The target is a helix-turn-helix domain-containing protein from Dyadobacter.

Target sequence: MFEIIRIKRLRENLNLSETQFAKKIGVSQATYNRLEKGSGNFTADAISQIVAIFEVSPYWLLLGEGGEEPVFLKQSNTNDQITITKDEFIELQRKALRQEDRIRELEREVEELKKN

Starting minibinder: DKKKSKKIIRQLKDLLKLEKRLLRLLERWLRSVSDISEEDRRRFRKYIAKLFVELFIFANIILQKFRKGGVDEKAFVKLKKRFKKLLKKFRKIQ

Structure prediction before any mutation:
């Protein structure tokens, strides 16, 4: 799995042992050791924790965008804790609607290209 | 509180349906024999994949927060299982 290679590269970039990295993301050392060696797949929970804790780009982590070295999210005002607030709930709804619009635009664009 | 929990579950389910549509679009794109240029094909594929990744990570973070504040363990387990299936499908399409 390509994300396994990038997760290992991230751990090495941060100078963390497997035990230290596993502890930070809430995975047992034994489980992390097996996963990093390619026996199994990281869960959605683990991947999300890696993004949230280390602030790496999820596009780098899951898609390899930016190359083999870790791409970190740009620093912003980061006092935002990951909690379920009224605003986050509304944003979830808005994000879904925005994605649906983007999908429709893509489908329309593809159909226009085919007509020519 | 219970109303809020039910709303969150419903919206996560709707998000799941949207994620499924994104994966189907990505899969169709990979199979399509098209007159579209290779550059345009690559651009659309990348755009769809980025939308999926963005939405998937955001939704999964919300799901984890929901468990900390929520009371519906059965719904949590079901949603987590559905997100696991989506991730598996995404990896397969890659």
């Amino acid at each position: 799995m390509f994300e396994i290679i990038r997760i290992k590269r991230l751990r090495e970039n941060l100078n963390l042992s497997e035990t230290q990295f596993a502890k930070k993301i809430g995975v047992s050392q034994a489980t992390y050791n097996r996963l990093e060696k390619g026996s199994g797949n990281f869960t959605a929970d683990a991947i999300s924790q890696i993004v949230a804790i280390f602030e790496v780009s999820p596009y780098w982590l899951l898609l390899g965008e930016g190359g083999e070295e870790p791409v970190f999210l740009k620093q912003s005002n980061t006092n935002d804790q990951i909690t379920i607030t009224k605003d986050e709930f509304i944003e979830l709804q808005r994000k879904a609607l925005r994605q649906e619009d983007r999908i429709r635009e893509l489908e329309r664009e593809v159909e226009e290209l085919k007509k020519n | 509180d219970k109303k809020k929990s039910k709303k969150i579950i419903r919206q996560l389910k709707d998000l799941l349906k949207l994620e499924k549509r994104l994966l189907r679009l990505l899969e169709r794109w990979l199979r399509s024999v098209s007159d579209i240029s290779e550059e345009d094909r690559r651009r659309f594929r990348k755009y769809i994949a980025k939308l999926f990744v963005e939405l998937f990570i955001f939704a999964n973070i919300i799901l984890q927060k929901f468990r900390k504040g929520g009371v519906d363990e059965k719904a949590f387990v079901k949603l987590k299982k559905r997100f696991k299936k989506l991730l598996k499908k995404f990896r397969k399409i890659q």

All structures and binding outcomes here are predicted from models of the complex, and none is measured.

What does p.Lys4Asn + p.Gln11Asn + p.Leu51Tyr + p.Glu54Gln do to the binder? Lys4 grazes the target's Lys86, Gln11 rests on its Phe89 and Gln93, Leu51 on its Gln99 and Arg102, and Glu54 lies against its Tyr59 while pairing with its Lys95. The modelled interaction gets weaker, and the mutant has no reliable pose. Losing the Glu54 charge may matter, but the substitutions cannot be judged separately.

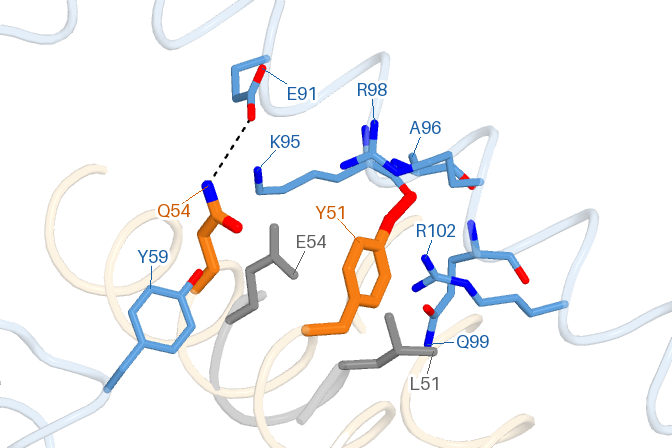
The p.Glu54Gln and p.Leu51Tyr sites near target Tyr59, Lys95, Gln99 and Arg102, with old side chains gray, new ones orange and target residues blue. These views use one predicted model apiece and draw its polar contacts as dashes; the text counts only contacts that most of the models share.

How does p.Leu25Val fare in the binder's first helix, where the leucine leans on target Glu107? It is predicted to weaken binding, leaving the complex uncertain. The shorter valine may reach the target less well in this starting design.

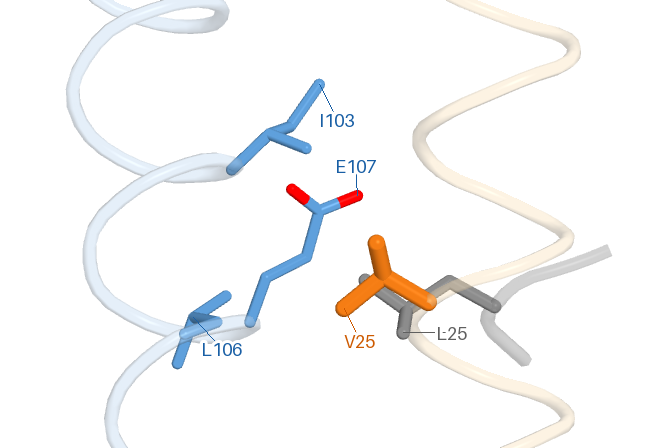
The p.Leu25Val site with target Ile103, Leu106 and Glu107.

What about p.Leu25Lys, which brings a positive charge to that same contact with Glu107? The modelled interaction is again weaker, with no dependable arrangement of the chains. An opposite charge nearby does not guarantee a useful salt bridge.

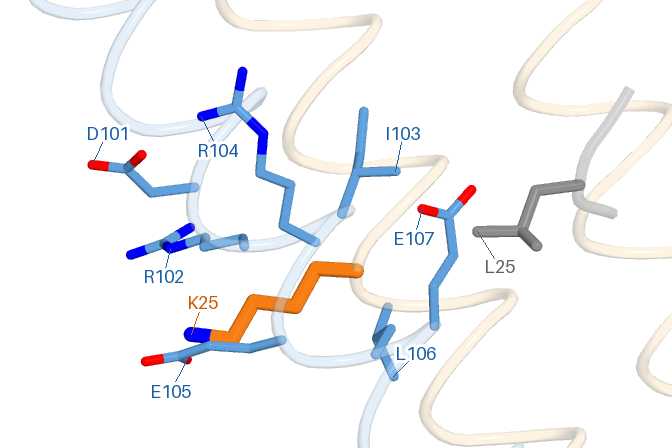
The p.Leu25Lys mutant laid onto the earlier pose, beside target Ile103, Leu106 and Glu107.

What happens with p.Lys50Arg in the second helix? The lysine lies against target Tyr59 and Glu65, forming a salt bridge with the latter. The modelled interaction gets much stronger, making this the best design so far. Arginine keeps the same partners, so the contacts alone do not explain the gain. Its flat, charged tip may sit better against the aromatic ring and the carboxylate.

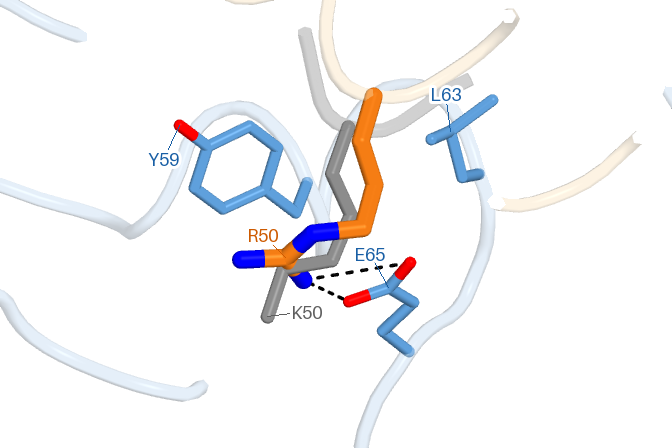
The p.Lys50Arg site with target Tyr59, Leu63 and Glu65.

How does the Arg50 design respond to p.Ile36Met, at a loop residue that only brushes target Leu113? Predicted binding weakens sharply, and no trustworthy pose emerges. So light a contact hardly accounts for this, though the branched isoleucine might help shape the loop.

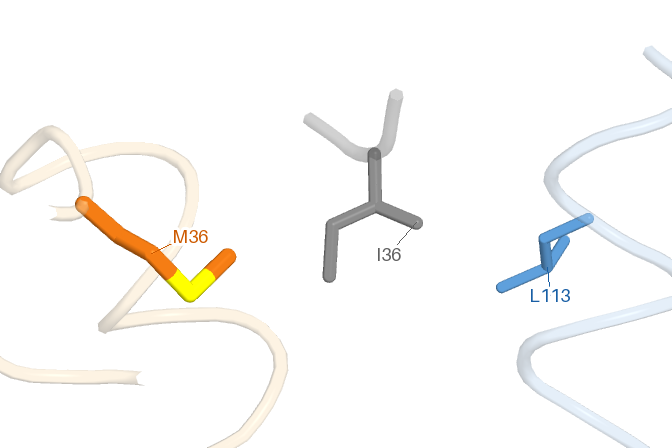
The p.Ile36Met mutant laid onto the earlier pose, next to target Leu113.

What comes of p.Ile48Tyr, where the second-helix isoleucine meets target Leu106? The modelled interaction becomes much weaker. Tyrosine still touches Leu106, and it also contacts target Arg102 and hydrogen-bonds to its backbone. However, the binder shifts and its Glu54 loses a hydrogen bond to target Tyr59. The ring probably needs more room than the original fit allows.

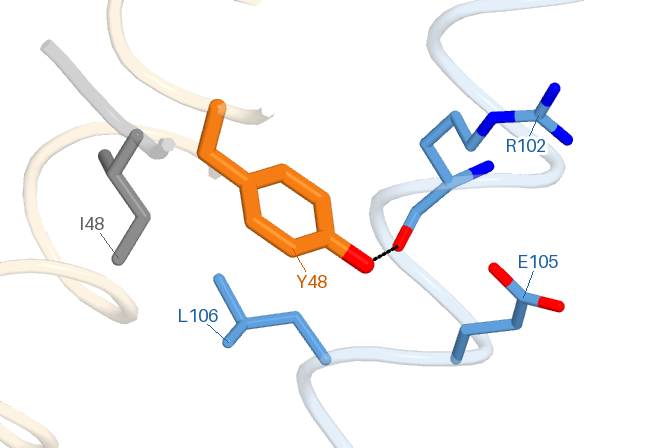
The p.Ile48Tyr site with target Arg102, Glu105 and Leu106.

And p.Ile57Val, farther along that helix? The isoleucine sits among the target's nonpolar Val51, Pro58 and Leu62. The substitution is predicted to strengthen binding and joins Arg50 in the best design so far. Valine keeps Val51 and Pro58 but gives up Leu62. Being one carbon smaller, it may let the helix settle more comfortably.

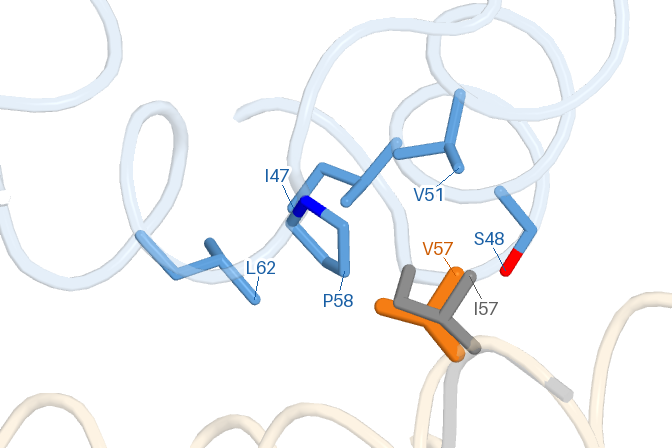
The p.Ile57Val site with target Val51, Pro58 and Leu62.

What is the effect of p.Ile8Val + p.Gln11Ser + p.Tyr47Lys + p.Val53Ile? Ile8 touches target Phe89, Gln11 meets Gln93, Tyr47 covers Arg102 and Leu106, and Val53 nestles among Pro58, Tyr59, Leu62 and Leu63. The modelled interaction is far weaker and the pose unresolved. Lysine could be repelled by Arg102, or isoleucine could crowd the site Val53 fills, but neither is tested alone.

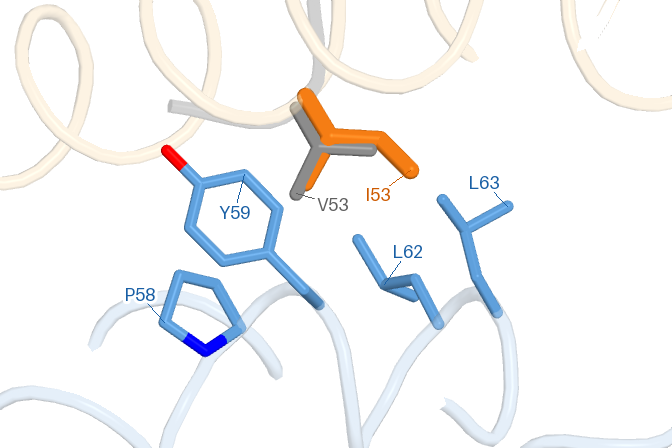
The p.Val53Ile site with target Pro58, Tyr59, Leu62 and Leu63.

What follows from p.Trp29Phe, at a first-helix ring that rests on target Val110? A large weakening of binding is predicted. Phenylalanine finds no lasting partner and the binder moves: its Phe44 now meets target Ile84, while its Ile61 leaves target Ser48. The broader tryptophan may help hold the helices in register.

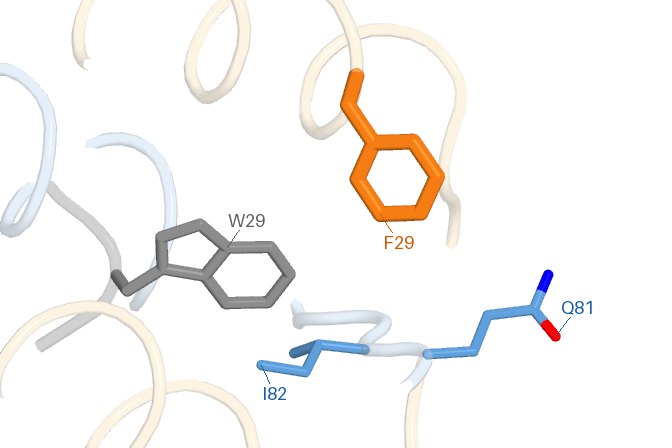
The p.Trp29Phe site near target Gln81 and Ile82, with the old binder laid onto the new pose.

Does p.Asp14Gln matter, given that this first-helix aspartate has no regular contact with the target? The modelled interaction is essentially unchanged, so the substitution is not kept. Glutamine just reaches target Gln93, and binder Arg21 picks up target Ile103. Position 14 seems peripheral.

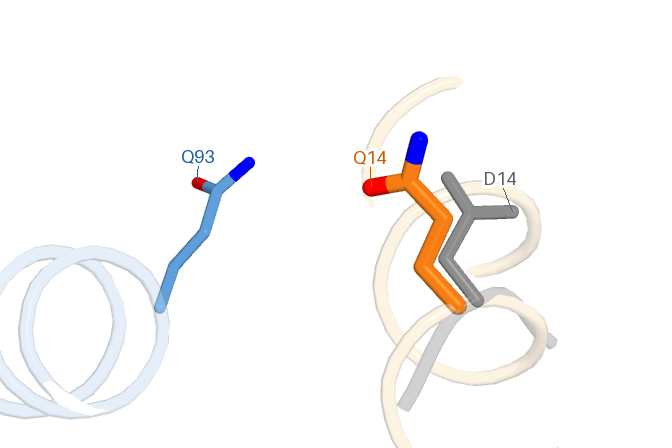
The p.Asp14Gln site with target Gln93.

How does p.Lys65Ile play out, where the second-helix lysine lies against target Ile84? It is predicted to weaken binding greatly, and the binder cannot be placed with confidence. Although a nonpolar partner looks suitable for Ile84, lysine's reach or charge may be what counts here.

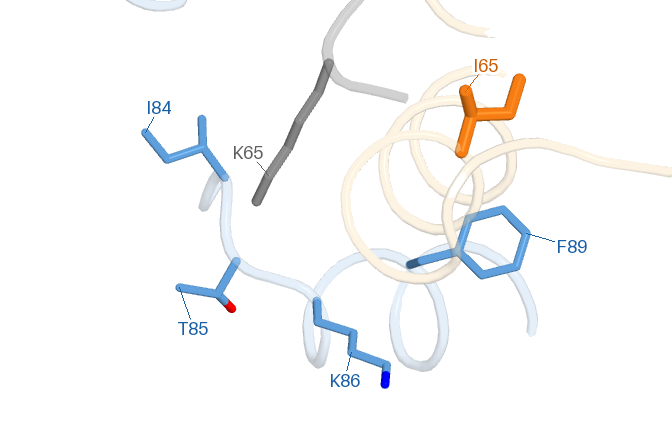
The p.Lys65Ile mutant laid onto the earlier pose, near target Ile84, Lys86 and Phe89.

What does p.Asp35His + p.Ala49Arg + p.Glu54Phe + p.Lys65Arg bring? Asp35 skims target Leu113 and Asn116, Ala49 touches Leu63, and Lys65 meets Ile84. Glu54 hydrogen-bonds to target Tyr59 and pairs with Lys95. The modelled interaction gets much weaker, without a credible pose. Phenylalanine cannot make those polar bonds, and arginine may be too large for the alanine's space, though the blame cannot be assigned.

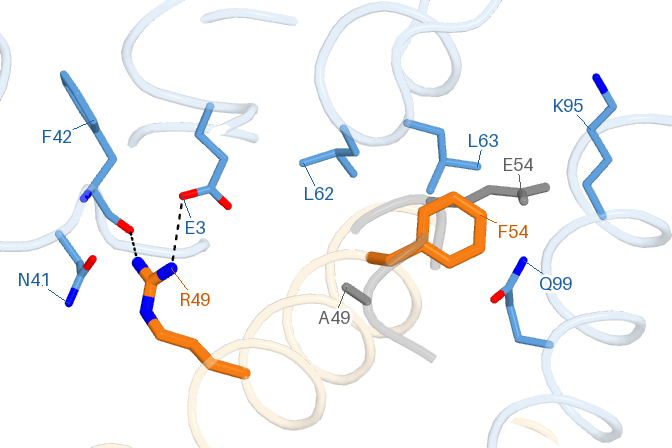
The p.Glu54Phe and p.Ala49Arg sites with target Leu62, Leu63, Lys95 and Gln99.

Where does p.Gln11Ser + p.Asp14Gln + p.Leu51Arg + p.Lys84Asp lead? Gln11 contacts target Gln93, Leu51 grazes Gln99 and Ile103, and neither Asp14 nor third-helix Lys84 has a consistent partner. Binding is predicted to strengthen, and all four substitutions enter the best design so far.

Ser11 now touches target Leu92, while Gln14 stays free. Arg51 hydrogen-bonds to target Gln99 and lies against Arg102 despite their like charges, and Asp84 hydrogen-bonds to the backbone of target Ala44. Binder Val33 gains target Val110 and Lys114, binder Gln64 trades a bond to Asp45 for contact with Gln49, and binder Leu87 leaves Ile47. The new hydrogen bonds are plausible contributors, but only p.Asp14Gln has been tried alone, with little effect.

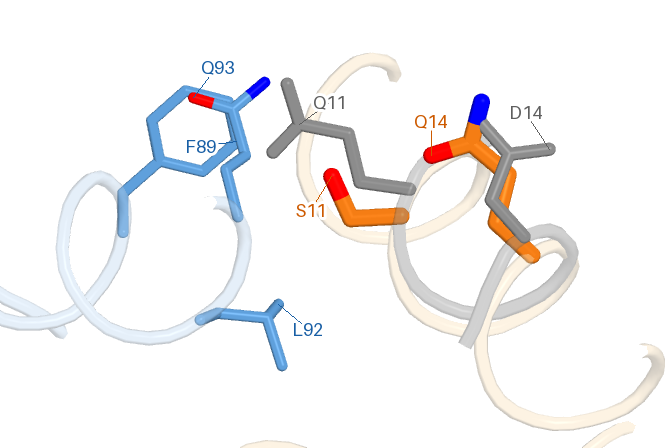
The p.Gln11Ser and p.Asp14Gln sites with target Phe89, Leu92 and Gln93.

How does this design take p.Arg21Gln + p.Leu22Ala + p.Arg51Phe + p.Lys65Glu? Arg21 and Leu22 both touch target Ile103, and Arg21 also pairs with Glu107. Arg51 bonds to target Gln99, and Lys65 now forms a salt bridge with Glu88. The modelled interaction weakens greatly, and no pose is convincing. The set removes the charges behind those salt bridges, trims the packing and puts an acid near Glu88, any of which could contribute.

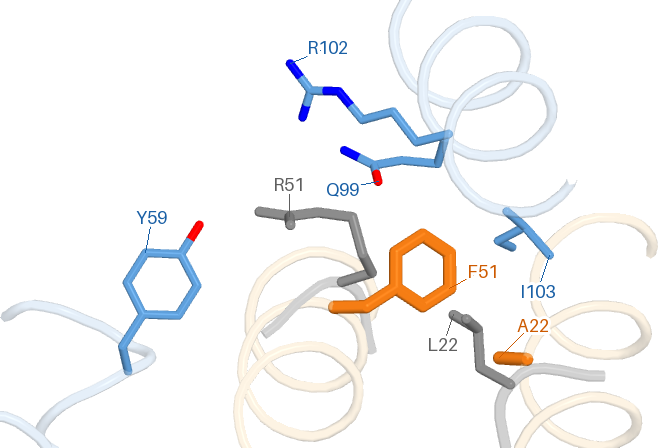
The p.Arg51Phe and p.Leu22Ala sites laid onto the earlier pose, with target Gln99, Arg102 and Ile103.

What results from p.Ile61Ala, where the second-helix isoleucine covers target Ser48 and Ala52? Predicted binding is much weaker. Alanine barely reaches Ser48, probably leaving a gap over these small residues. Some contacts appear elsewhere, including a salt bridge from binder Glu54 to target Lys95, but binder Val33 loses Val110 and Lys114, and binder Arg43 loses Glu109.

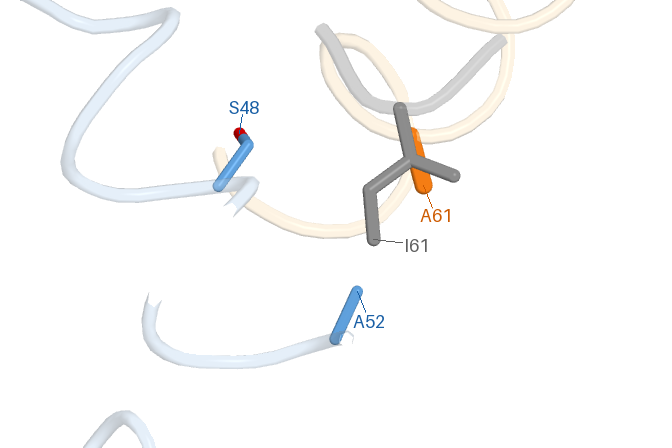
The p.Ile61Ala site with target Ser48 and Ala52.

How does p.Leu25Val behave now that the leucine only skims target Ile103 and Glu107? The modelled interaction stays about the same, and leucine is retained. Valine keeps a faint contact with Glu107. The earlier penalty thus seems to depend on the surrounding design, which may now rely less on this position.

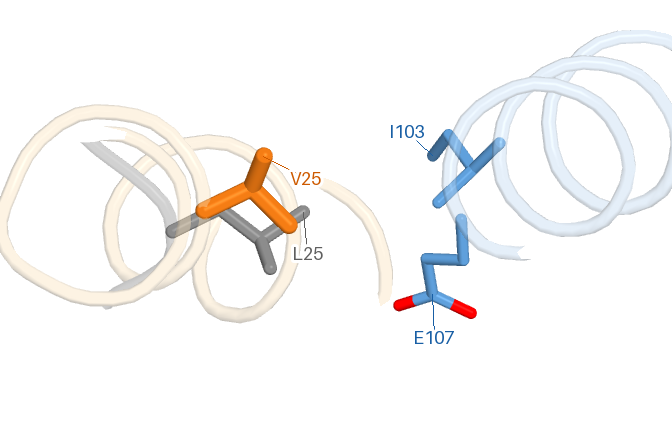
The p.Leu25Val site with target Ile103 and Glu107.

What of p.Lys4Tyr + p.Ile8Val + p.Leu15Met + p.Arg50Trp? Lys4 brushes target Lys86, Ile8 meets Phe89, Leu15 meets Ala96, and Arg50 lies on Tyr59 while pairing with Glu65. The combination is predicted to weaken binding. Tyr4 remains marginal, while Val8 adds target Ile84, Met15 adds Leu92 and Trp50 adds Leu63. Yet the salt bridge to Glu65 disappears, as do the contacts of binder Val33 and Arg43. Extra packing may not repay those losses, though no single cause is isolated.

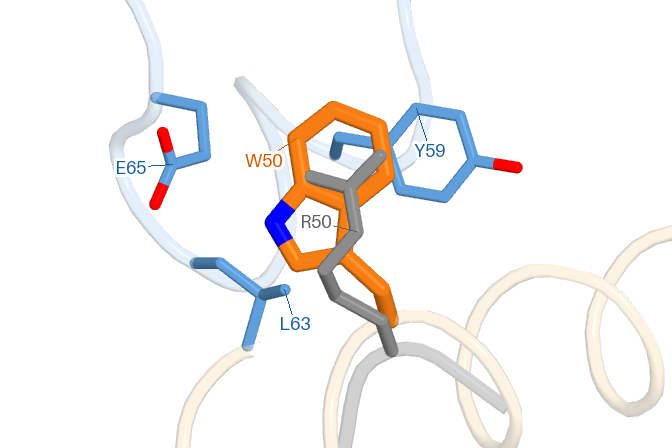
The p.Arg50Trp site with target Tyr59, Leu63 and Glu65.

What changes with p.Lys46Arg + p.Phe66Met + p.Lys68Gln + p.Arg91Tyr? Lys46 just touches target Glu65, while Phe66 and Lys68 have no stable target partners. Arg91, in the third helix, pairs with target Glu3, contacts Asn41 and bonds to the Phe42 backbone. The modelled interaction gets far weaker. Tyr91 keeps those partners but swaps the salt bridge for a hydrogen bond, and the other new residues hold no steady target contact. The binder shifts, with some contacts forming and those of its Val33 lost. The missing charge could be responsible, as could altered packing inside the binder.

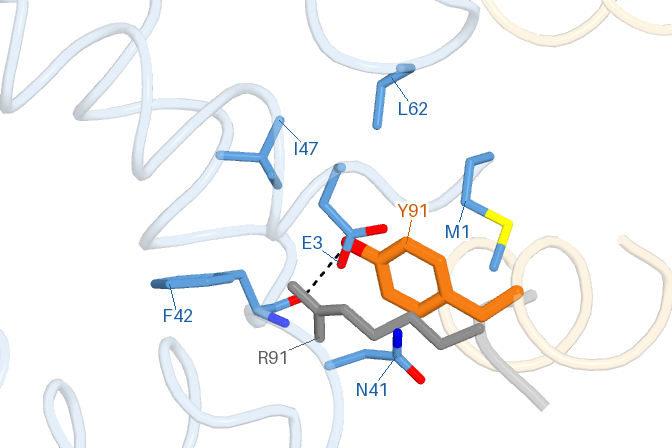
The p.Arg91Tyr site with target Glu3, Asn41 and Phe42.

What does p.Asp35Gln + p.Asp40Leu + p.Arg43Leu + p.Phe44Leu do around the loop and the start of the second helix? Asp35 touches target Lys114, Asp40 meets Leu113, Arg43 pairs with Glu109, and Phe44 spans Leu106, Glu109, Val110 and Leu113. Predicted binding hardly changes, and the mutant is set aside. Gln35 bonds to the backbone of target Asn116, Leu40 and Leu43 disengage, and Leu44 only grazes Leu106. New packing of binder Leu18 on target Glu100 and binder Leu25 on Ile103 may compensate, or the lost contacts may be dispensable.

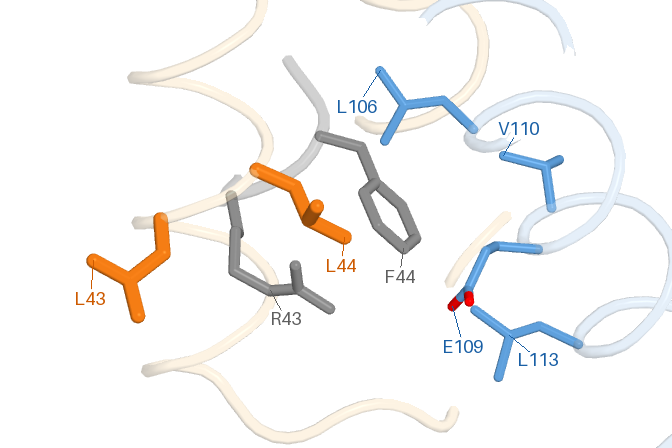
The p.Phe44Leu and p.Arg43Leu sites with target Leu106, Glu109, Val110 and Leu113.

The best design overall is p.Gln11Ser + p.Asp14Gln + p.Lys50Arg + p.Leu51Arg + p.Ile57Val + p.Lys84Asp. It is predicted to bind much more strongly than the start, through a confidently modelled interface.

Its sequence: DKKKSKKIIRSLKQLLKLEKRLLRLLERWLRSVSDISEEDRRRFRKYIARRFVELFVFANIILQKFRKGGVDEKAFVKLKKRFDKLLKKFRKIQ

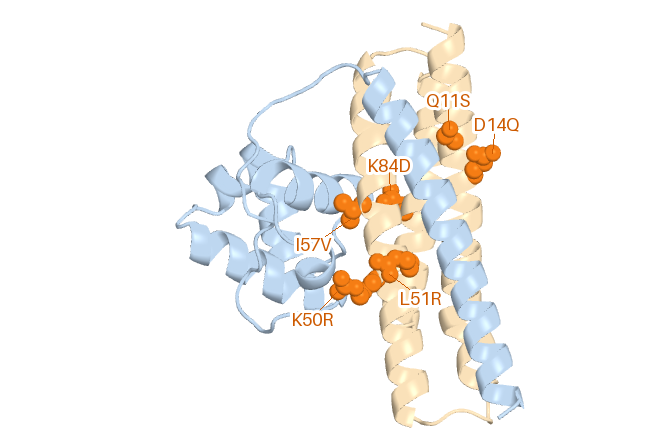
The whole final complex, with the target pale blue, the binder pale orange and the side chains that differ from the start as orange spheres.

For this target, the predictions favor closely sized nonpolar side chains on the binder's second helix: valine at 57 against target Val51 and Pro58, isoleucine at 61 over Ser48 and Ala52, and isoleucine at 48 against Leu106. Binder Ala49 and Val53 complete the packing around target Leu63. Along the target's long final helix, the models favor keeping binder Trp29 on Val110 and Ile36 by Leu113, with Leu18, Leu22 and Tyr47 adding cover.

Among charged residues, the clearest predicted preference is arginine at binder position 50, facing target Tyr59 and Glu65, followed by retaining lysine at 65, near Glu88. The favored design also places Arg51 and Glu54 by target Gln99, Asp84 by the Ala44 backbone, Arg21 by Glu107 and Arg91 by Glu3, though these are tested only in groups.

The predictions argue against tyrosine at binder position 48, smaller residues at 29 and 61, methionine at 36 and isoleucine at 65. Position 14 and, in the improved design, position 25 look more forgiving. Throughout, the models favor a good fit that preserves the pose over simply adding contacts.